# Fitting a minibinder to the helices and loops of WhiA

A surface of helices and loops poses a mixed chemical problem: a binder must cover nonpolar atoms, accommodate charges and replace the water it strips from polar groups. Here that surface belongs to the probable cell division protein WhiA from Actinomycetes, possibly a single domain of it.

Target sequence: MALTADVKGELVAIVSRKNTVRAAELATILRFSGGLHIISHRLAVEVELDSAPLATRVRRDLAELYGVRSEGSIVSAGGSRRTTSWLVRVVEGGDTLARQTGLLDQRGRPVRGLPNRLTTGSREELAAVWRGAFLAQGSLTDPGRSAALEVVCPGNEAAMAIVGAAGRLGIQAKSREVRGVHRVASATARASARC

Starting minibinder, 84 residues: MPKARVIMLEDGAFNLRLREGDKQVIFQYFDNELYRMTKNGSVLIDKNSELYKIAKKLSEKYKGKDAFPAPDELLEAVKKILNQ

In silico complex, binder last:
Amino acid sequence: MALTADVKGELVAIVSRKNTVRAAELATILRFSGGLHIISHRLAVEVELDSAPLATRVRRDLAELYGVRSEGSIVSAGGSRRTTSWLVRVVEGGDTLARQTGLLDQRGRPVRGLPNRLTTGSREELAAVWRGAFLAQGSLTDPGRSAALEVVCPGNEAAMAIVGAAGRLGIQAKSREVRGVHRVASATARASARC
Amino acid sequence: MPKARVIMLEDGAFNLRLREGDKQVIFQYFDNELYRMTKNGSVLIDKNSELYKIAKKLSEKYKGKDAFPAPDELLEAVKKILNQ
């Protein structure tokens, strides 16, 4: 099924002129597909992405918004991995990047959800949150008459954040846990995806 | 003269970026703190410094903007820090 890839391709091309909207999308991508690592005694931010265009877009956003340099690499399919992925890693400046994007709080402690400012922001920022979540961990299923949108979440806090954002946008979304994995689904996939 | 831009982010946070060819220097203002990004980690700038006070005023004045050339006052304060 190429529908998910086609929609992600369209969404990757949507670049806001507002820094706060771009930052909301990026922070959400980092939360949903990223994490923190210690590399050579430095805190690094790393994100695993499922397309080269998305990885390129993320690297550009990191440089333009935060001035950080990043390293890109490819993880080949094999073993339990079905597809190739692209890793983007920030070592220099990773500590402040993690705080500024909400992976860490003001005291440097790990955070599980999204910053409150992203979930109480403008309609455009809320749409960016959903766009980021979908780009990072979204998929479309083919239930026959209409596509269903689903986003795999790193935990309950992130799932609740995008359910809340959907509600603010007037979109029905529902969280569920299946085999320890939190998912958020919406039957109005086209409206959500096109935001 | 290096190119110097302020990139505004949410809630008055911003990054000051100075570029000259391949060299760049980054200062980051967020959570009422100012940092200089270095290869060995981010260095906290003293809240009693001239640079911090200018950064705080800039954050409040330009909250909601996107990007602009760094004001001269900010550039002069940065030069003092970089020359120490």

All structures and binding outcomes here are computed predictions, not assay measurements. Each trial makes substitutions in the incumbent, the best binder so far, and they carry forward only if the variant replaces it.

## The binder's sheet and adjoining loop

Q: What happens to binding with K39V+N40Q, in the loop after strand 4?

A: It is predicted to fall sharply. Binder K39 hydrogen-bonds to target R42 through its backbone, while N40 only grazes that arginine. The variant has no reliable placement on the target. Branched valine may bend the loop away from this bond, but neither substitution is tested alone.

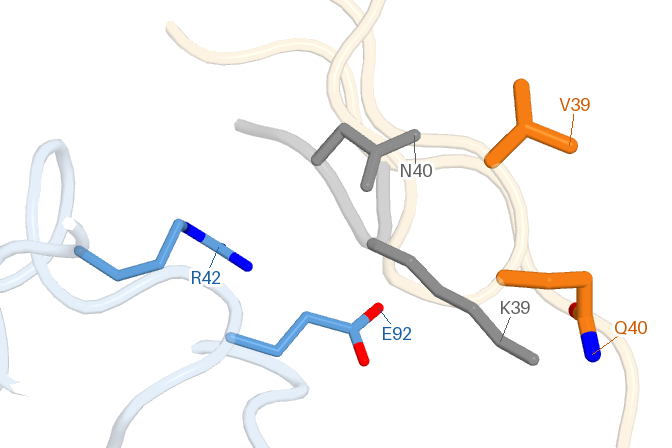
K39V+N40Q overlaid on the incumbent's pose near target R42 and E92, with old side chains gray, new ones orange and target residues blue. These views use one predicted model apiece and draw its polar contacts as dashes; the text follows the consensus of the predictions, so the two can differ.

Q: Evaluate F14I, on strand 2: better binder, worse binder, or equivalent?

A: A far worse binder, by prediction. F14 has no lasting contact with the target, yet the variant fails to dock convincingly. The contacts do not explain this; perhaps the ring supports the binder's own fold.

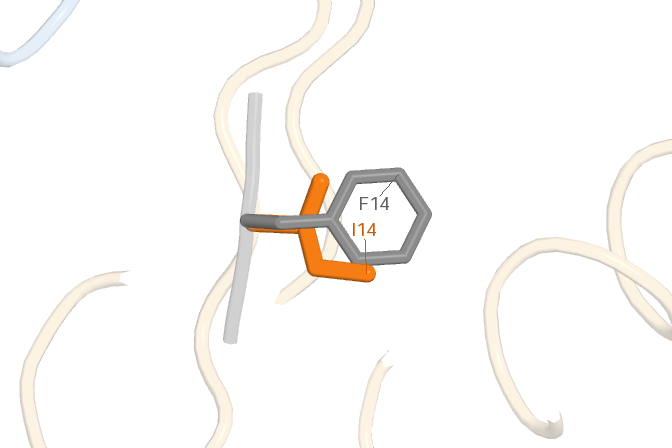
F14I, with no target residue near enough to draw.

Q: Is L9I+Q28Y, on strands 1 and 3, a gain or a loss for binding?

A: Seemingly a large loss, as modelled. Binder L9 rests against target L65 and Y66, while binder Q28 touches and hydrogen-bonds to target T96. The variant's position is uncertain. Either the shifted branch of isoleucine or the bulk of tyrosine could spoil the fit.

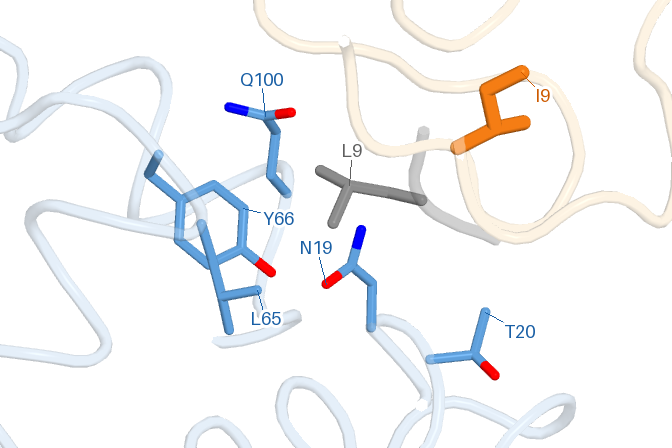
L9I overlaid on the incumbent's pose near target L65 and Y66.

Q: Would Q28Y alone outcompete the incumbent for the target?

A: No, it is predicted to lose badly. Even with binder L9 intact, no dependable complex emerges. A rigid ring probably cannot reproduce glutamine's close polar fit to target T96. This substitution suffices to explain the previous loss, leaving the effect of L9I unknown.

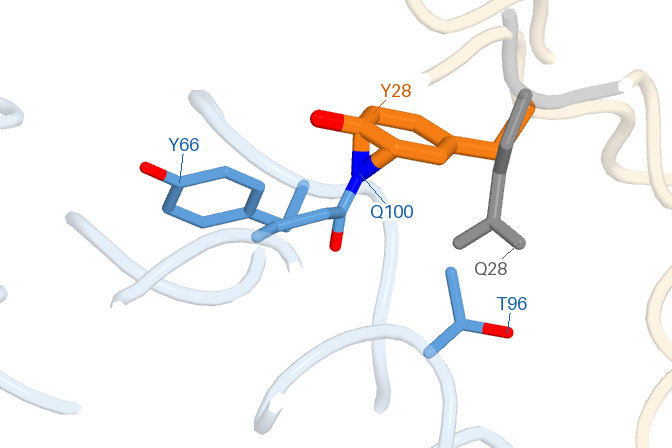
Q28Y beside target Y66, T96 and Q100.

Q: What happens to binding with Q24M+F30L, both on strand 3?

A: Predicted binding drops steeply. Binder Q24 hydrogen-bonds to the backbone of target G67, and binder F30 lies across target T96, R99 and Q100. Methionine cannot donate that bond, and leucine offers less flat surface than phenylalanine. Either could explain why the variant finds no clear binding mode.

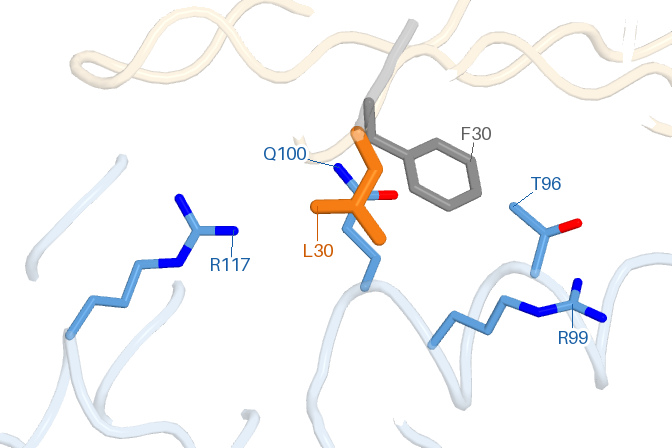
F30L beside target T96, R99, Q100 and R117.

Q: Evaluate E33D+K39T, on strand 4 and the following loop: better, worse, or equivalent?

A: Much worse in the model. The incumbent has a salt bridge from E33 to target R99 and the backbone bond from K39 to target R42; the variant cannot be placed with confidence. Aspartate keeps the charge but may lack the reach, while threonine may distort the loop.

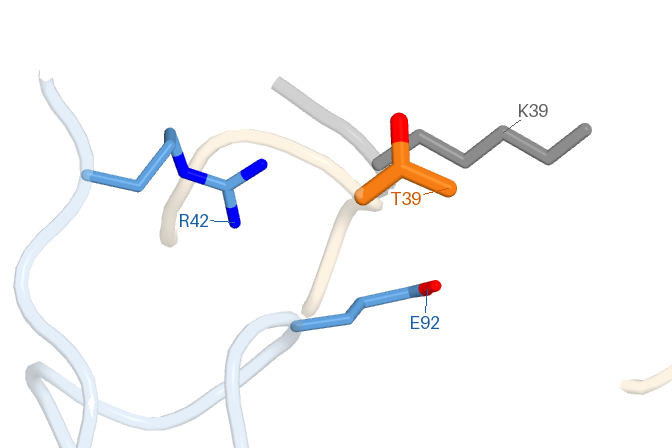
K39T overlaid on the incumbent's pose near target R42 and E92.

Q: Would you call R17K+Y35I, on strands 2 and 4, a gain or a loss?

A: A heavy predicted loss. Binder R17 only brushes target A63 and E64, whereas binder Y35 covers target T96 and R99 and hydrogen-bonds to the latter. No trustworthy arrangement remains. Losing tyrosine's ring and hydroxyl is the likelier cause, though R17K may contribute.

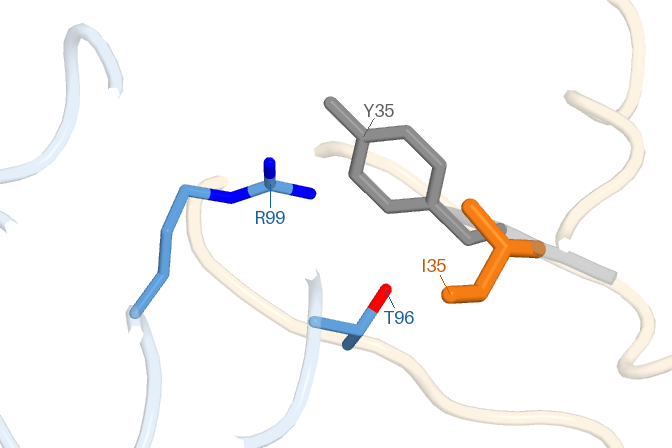
Y35I beside target T96 and R99.

Q: Would G41W+A67L, in the loop and on strand 6, outcompete the incumbent?

A: No, it is expected to fall far behind. Binder G41 skims target R42 and D95, and binder A67 scarcely reaches target N19. Enlarging both leaves the docking unresolved. Space may be tight, or the loop may need glycine's backbone freedom.

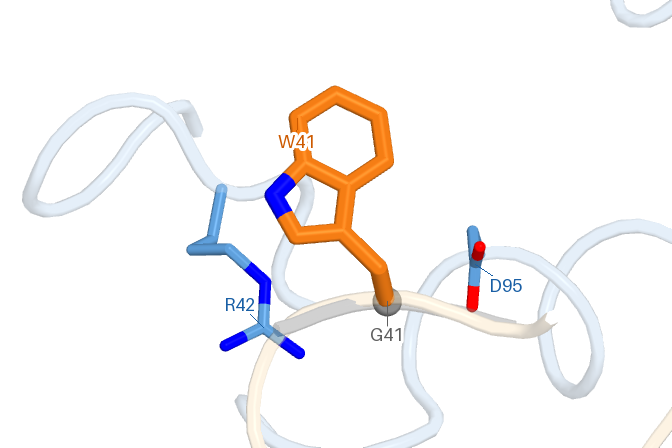
G41W overlaid on the incumbent's pose near target R42 and D95.

## Around target G67, N19 and T96

Q: What happens to binding with Q24R+I54V, on strand 3 and helix 1?

A: Predicted binding goes up, and this variant becomes the incumbent. Binder R24 keeps glutamine's bond to the backbone of target G67 and also lies against target R69. Although both are positive, arginines can stack their flat ends. Binder position 54 stays off the interface, so Q24R is the likelier, though unproven, contributor.

Elsewhere, binder L9 moves from target L65 and Y66 to N19 and A23. Binder E10 stops packing against target R117, and its backbone gains a hydrogen bond to target T20.

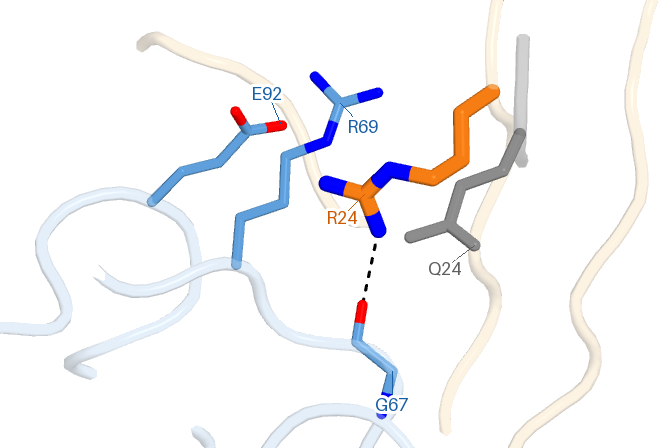
Q24R beside target G67, R69 and E92.

Q: Evaluate L9N+R24T, on strands 1 and 3: better, worse, or equivalent?

A: Far worse, as computed. Binder L9 touches target N19 and A23, and binder R24 engages target G67 and R69, but the variant has no credible placement. Asparagine makes a nonpolar contact residue polar, and threonine may be too short to reach the target backbone.

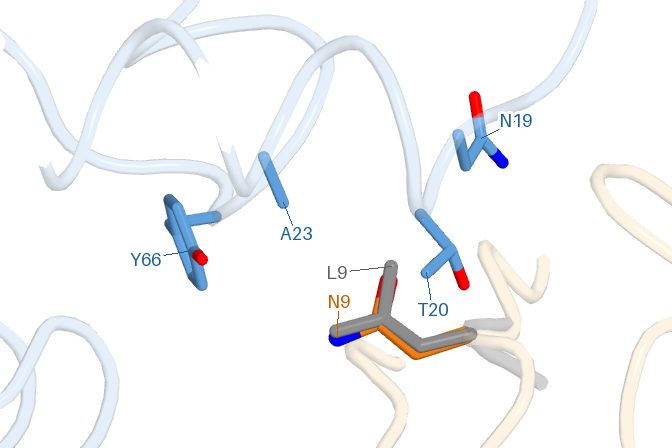
L9N overlaid on the incumbent's pose near target N19, A23 and Y66.

Q: Is F30H+T38Y, on strands 3 and 4, a gain or a loss?

A: Seemingly a severe loss in predicted binding. Binder F30 covers target T96, R99 and Q100, while binder T38 hardly meets target R42 and E92. The new complex is poorly defined. Histidine may be too small and polar to replace phenylalanine, although the added tyrosine could also interfere.

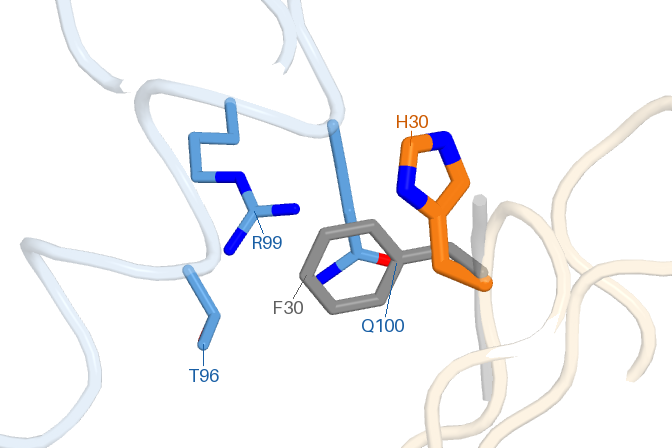
F30H overlaid on the incumbent's pose near target T96, R99 and Q100.

Q: Would D66N, in the loop before strand 6, outcompete the incumbent?

A: Yes, the prediction is that it would, so D66N carries forward. Binder D66 already touches target N19 and shares hydrogen bonds with it involving both backbones. N66 keeps these and adds bonds to the backbone of target R17 and the side chain of target N19. An amide can donate hydrogen bonds where a carboxylate only accepts, which plausibly explains the gain.

Binder L9 also leaves target N19 and A23 for Y66. Binder E10 gives up target T20 and gains packing and a salt bridge with target R117.

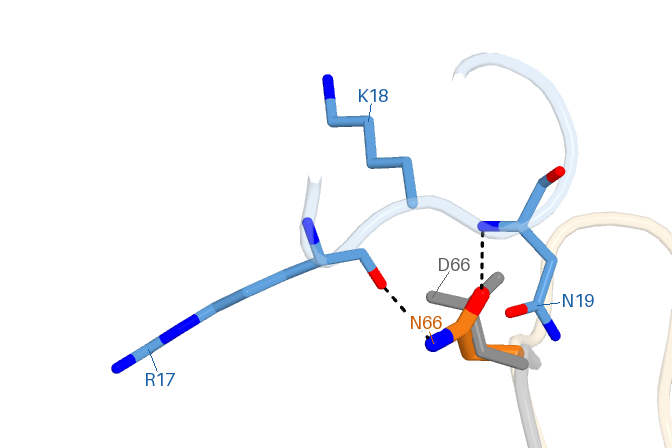
D66N beside target R17, K18 and N19.

## Across the sheet to the interface rim

Q: What happens to binding with R17P+F30R, on strands 2 and 3?

A: It is predicted to plunge. Binder R17 by now hydrogen-bonds to the backbone of target A63, whereas proline holds no contact and generally disrupts strands. Binder R30 abandons phenylalanine's patch on target T96, R99 and Q100 for the like-charged target R117.

The binder shifts, and its L9 and N15 lose their hold on the target's L65–Y66 segment. New links from binder R19 to target E92, and from binder R24 to target Y66 and T96, apparently cannot compensate.

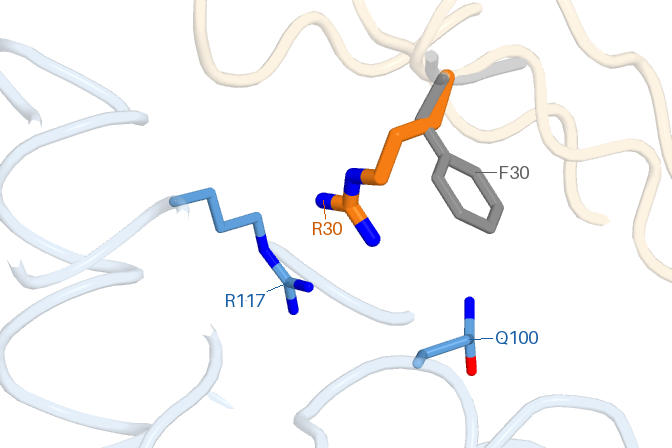
F30R near target Q100 and R117, with the old binder overlaid on the new pose.

Q: Evaluate L9Y+Q28Y, on strands 1 and 3: better, worse, or equivalent?

A: A much worse predicted binder. The incumbent sets L9 against target L65 and Y66 and bonds Q28 to target T96; the variant settles nowhere convincingly. Q28Y is damaging alone in the starting design, so this says little about tyrosine at position 9.

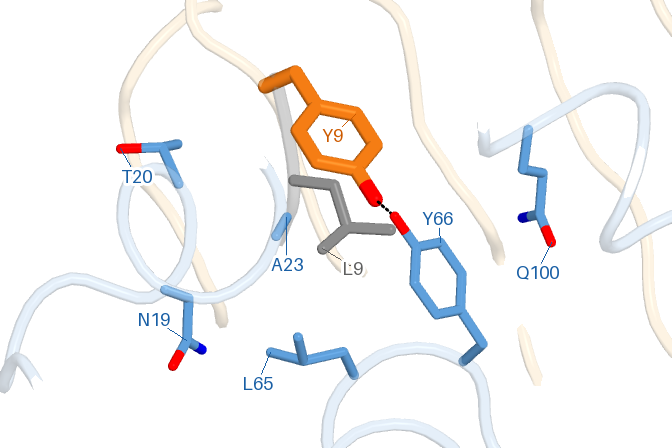
L9Y beside target N19, L65 and Y66.

Q: Would you call the loop substitution N40K a gain or a loss?

A: Seemingly neither; the prediction is a wash, and the incumbent stays. Lysine, like asparagine, only grazes target R42, so its charge probably remains in water. This tolerance hints that K39V is the more harmful half of the first trial.

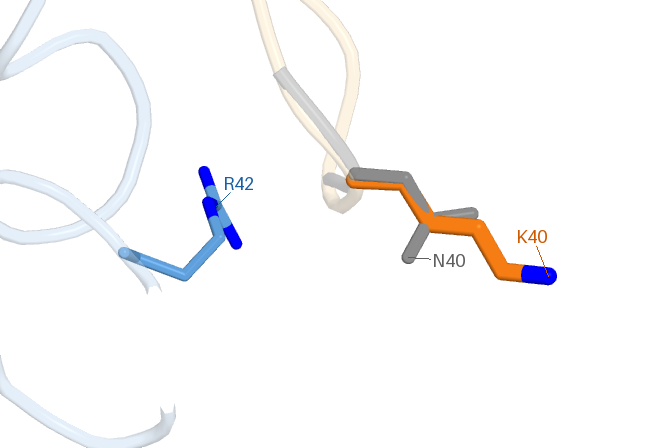
N40K beside target R42.

Q: Would R17I+A67S, on strands 2 and 6, outcompete the incumbent?

A: Yes, it is expected to, and it becomes the incumbent. Binder I17 trades arginine's bond to the backbone of target A63 for packing against target G67, which binder I26 also touches again. Isoleucine suits strands, and glycine leaves backbone exposed for it to cover. Binder S67 adds a hydrogen bond to target N19, where alanine has no persistent contact. Either substitution, or both, may supply the gain.

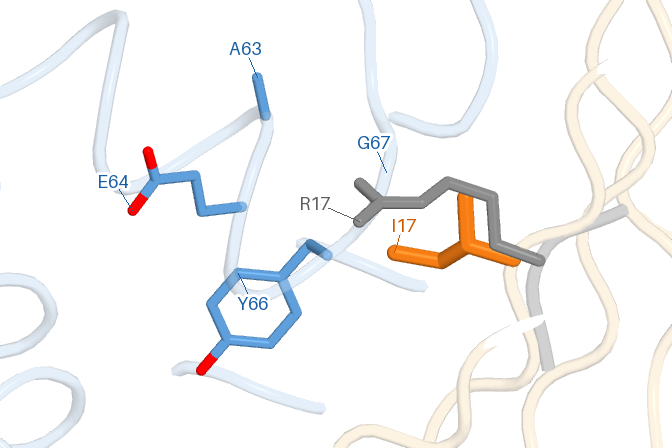
R17I beside target A63, E64, Y66 and G67.

Q: What happens to binding with E10L+M37W, on strands 1 and 4?

A: Modelled binding goes far down. Binder E10 touches target R117, and leucine extends that contact to target T20, A24, L118 and E125. Binder W37 retains methionine's contacts with target E92 and G93 but loses V68.

Binder L9, Q28 and F30 gain contacts too. However, binder N15 leaves target Y66, binder I17 leaves target G67, and binder D31 loses its salt bridge to target R99. Extra packing in one place may disturb the fit elsewhere.

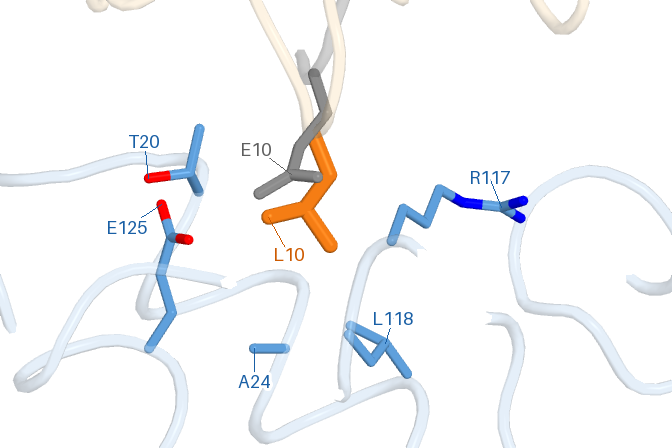
E10L beside target T20, A24, R117, L118 and E125.

## The whole interface

The best design carries R17I+Q24R+I54V+D66N+A67S. It is predicted to bind far better than the start, with a confidently modelled interface.

Final sequence: MPKARVIMLEDGAFNLILREGDKRVIFQYFDNELYRMTKNGSVLIDKNSELYKVAKKLSEKYKGKNSFPAPDELLEAVKKILNQ

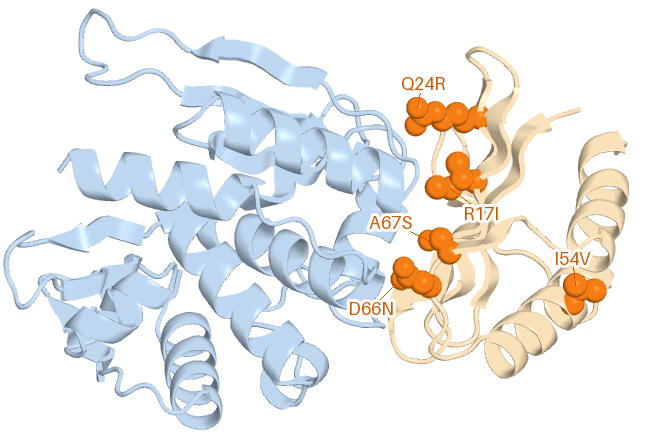
The final complex, with the target pale blue, the binder pale orange and side chains that differ from the start as orange spheres.

Against the target helix bearing T96, R99 and Q100, the predictions favor aromatic binder residues F30 and Y35, glutamine at 28, and acidic D31 and E33 to pair with target R99. Around target L65 to R69, they favor nonpolar binder L9, I17 and I26, with N15 and R24 bonding to the target backbone. Target N19 appears best served by small, neutral hydrogen-bonding side chains at binder positions 66 and 67.

The predictions argue directly against binder Q28Y and F14I. Paired trials also suggest avoiding replacements for F30 or Y35, valine or threonine at 39, bulk at 41 and 67, and E10L+M37W. Overall, they favor keeping the binder's aromatic face intact and matching the target's exposed backbone and polar groups around it.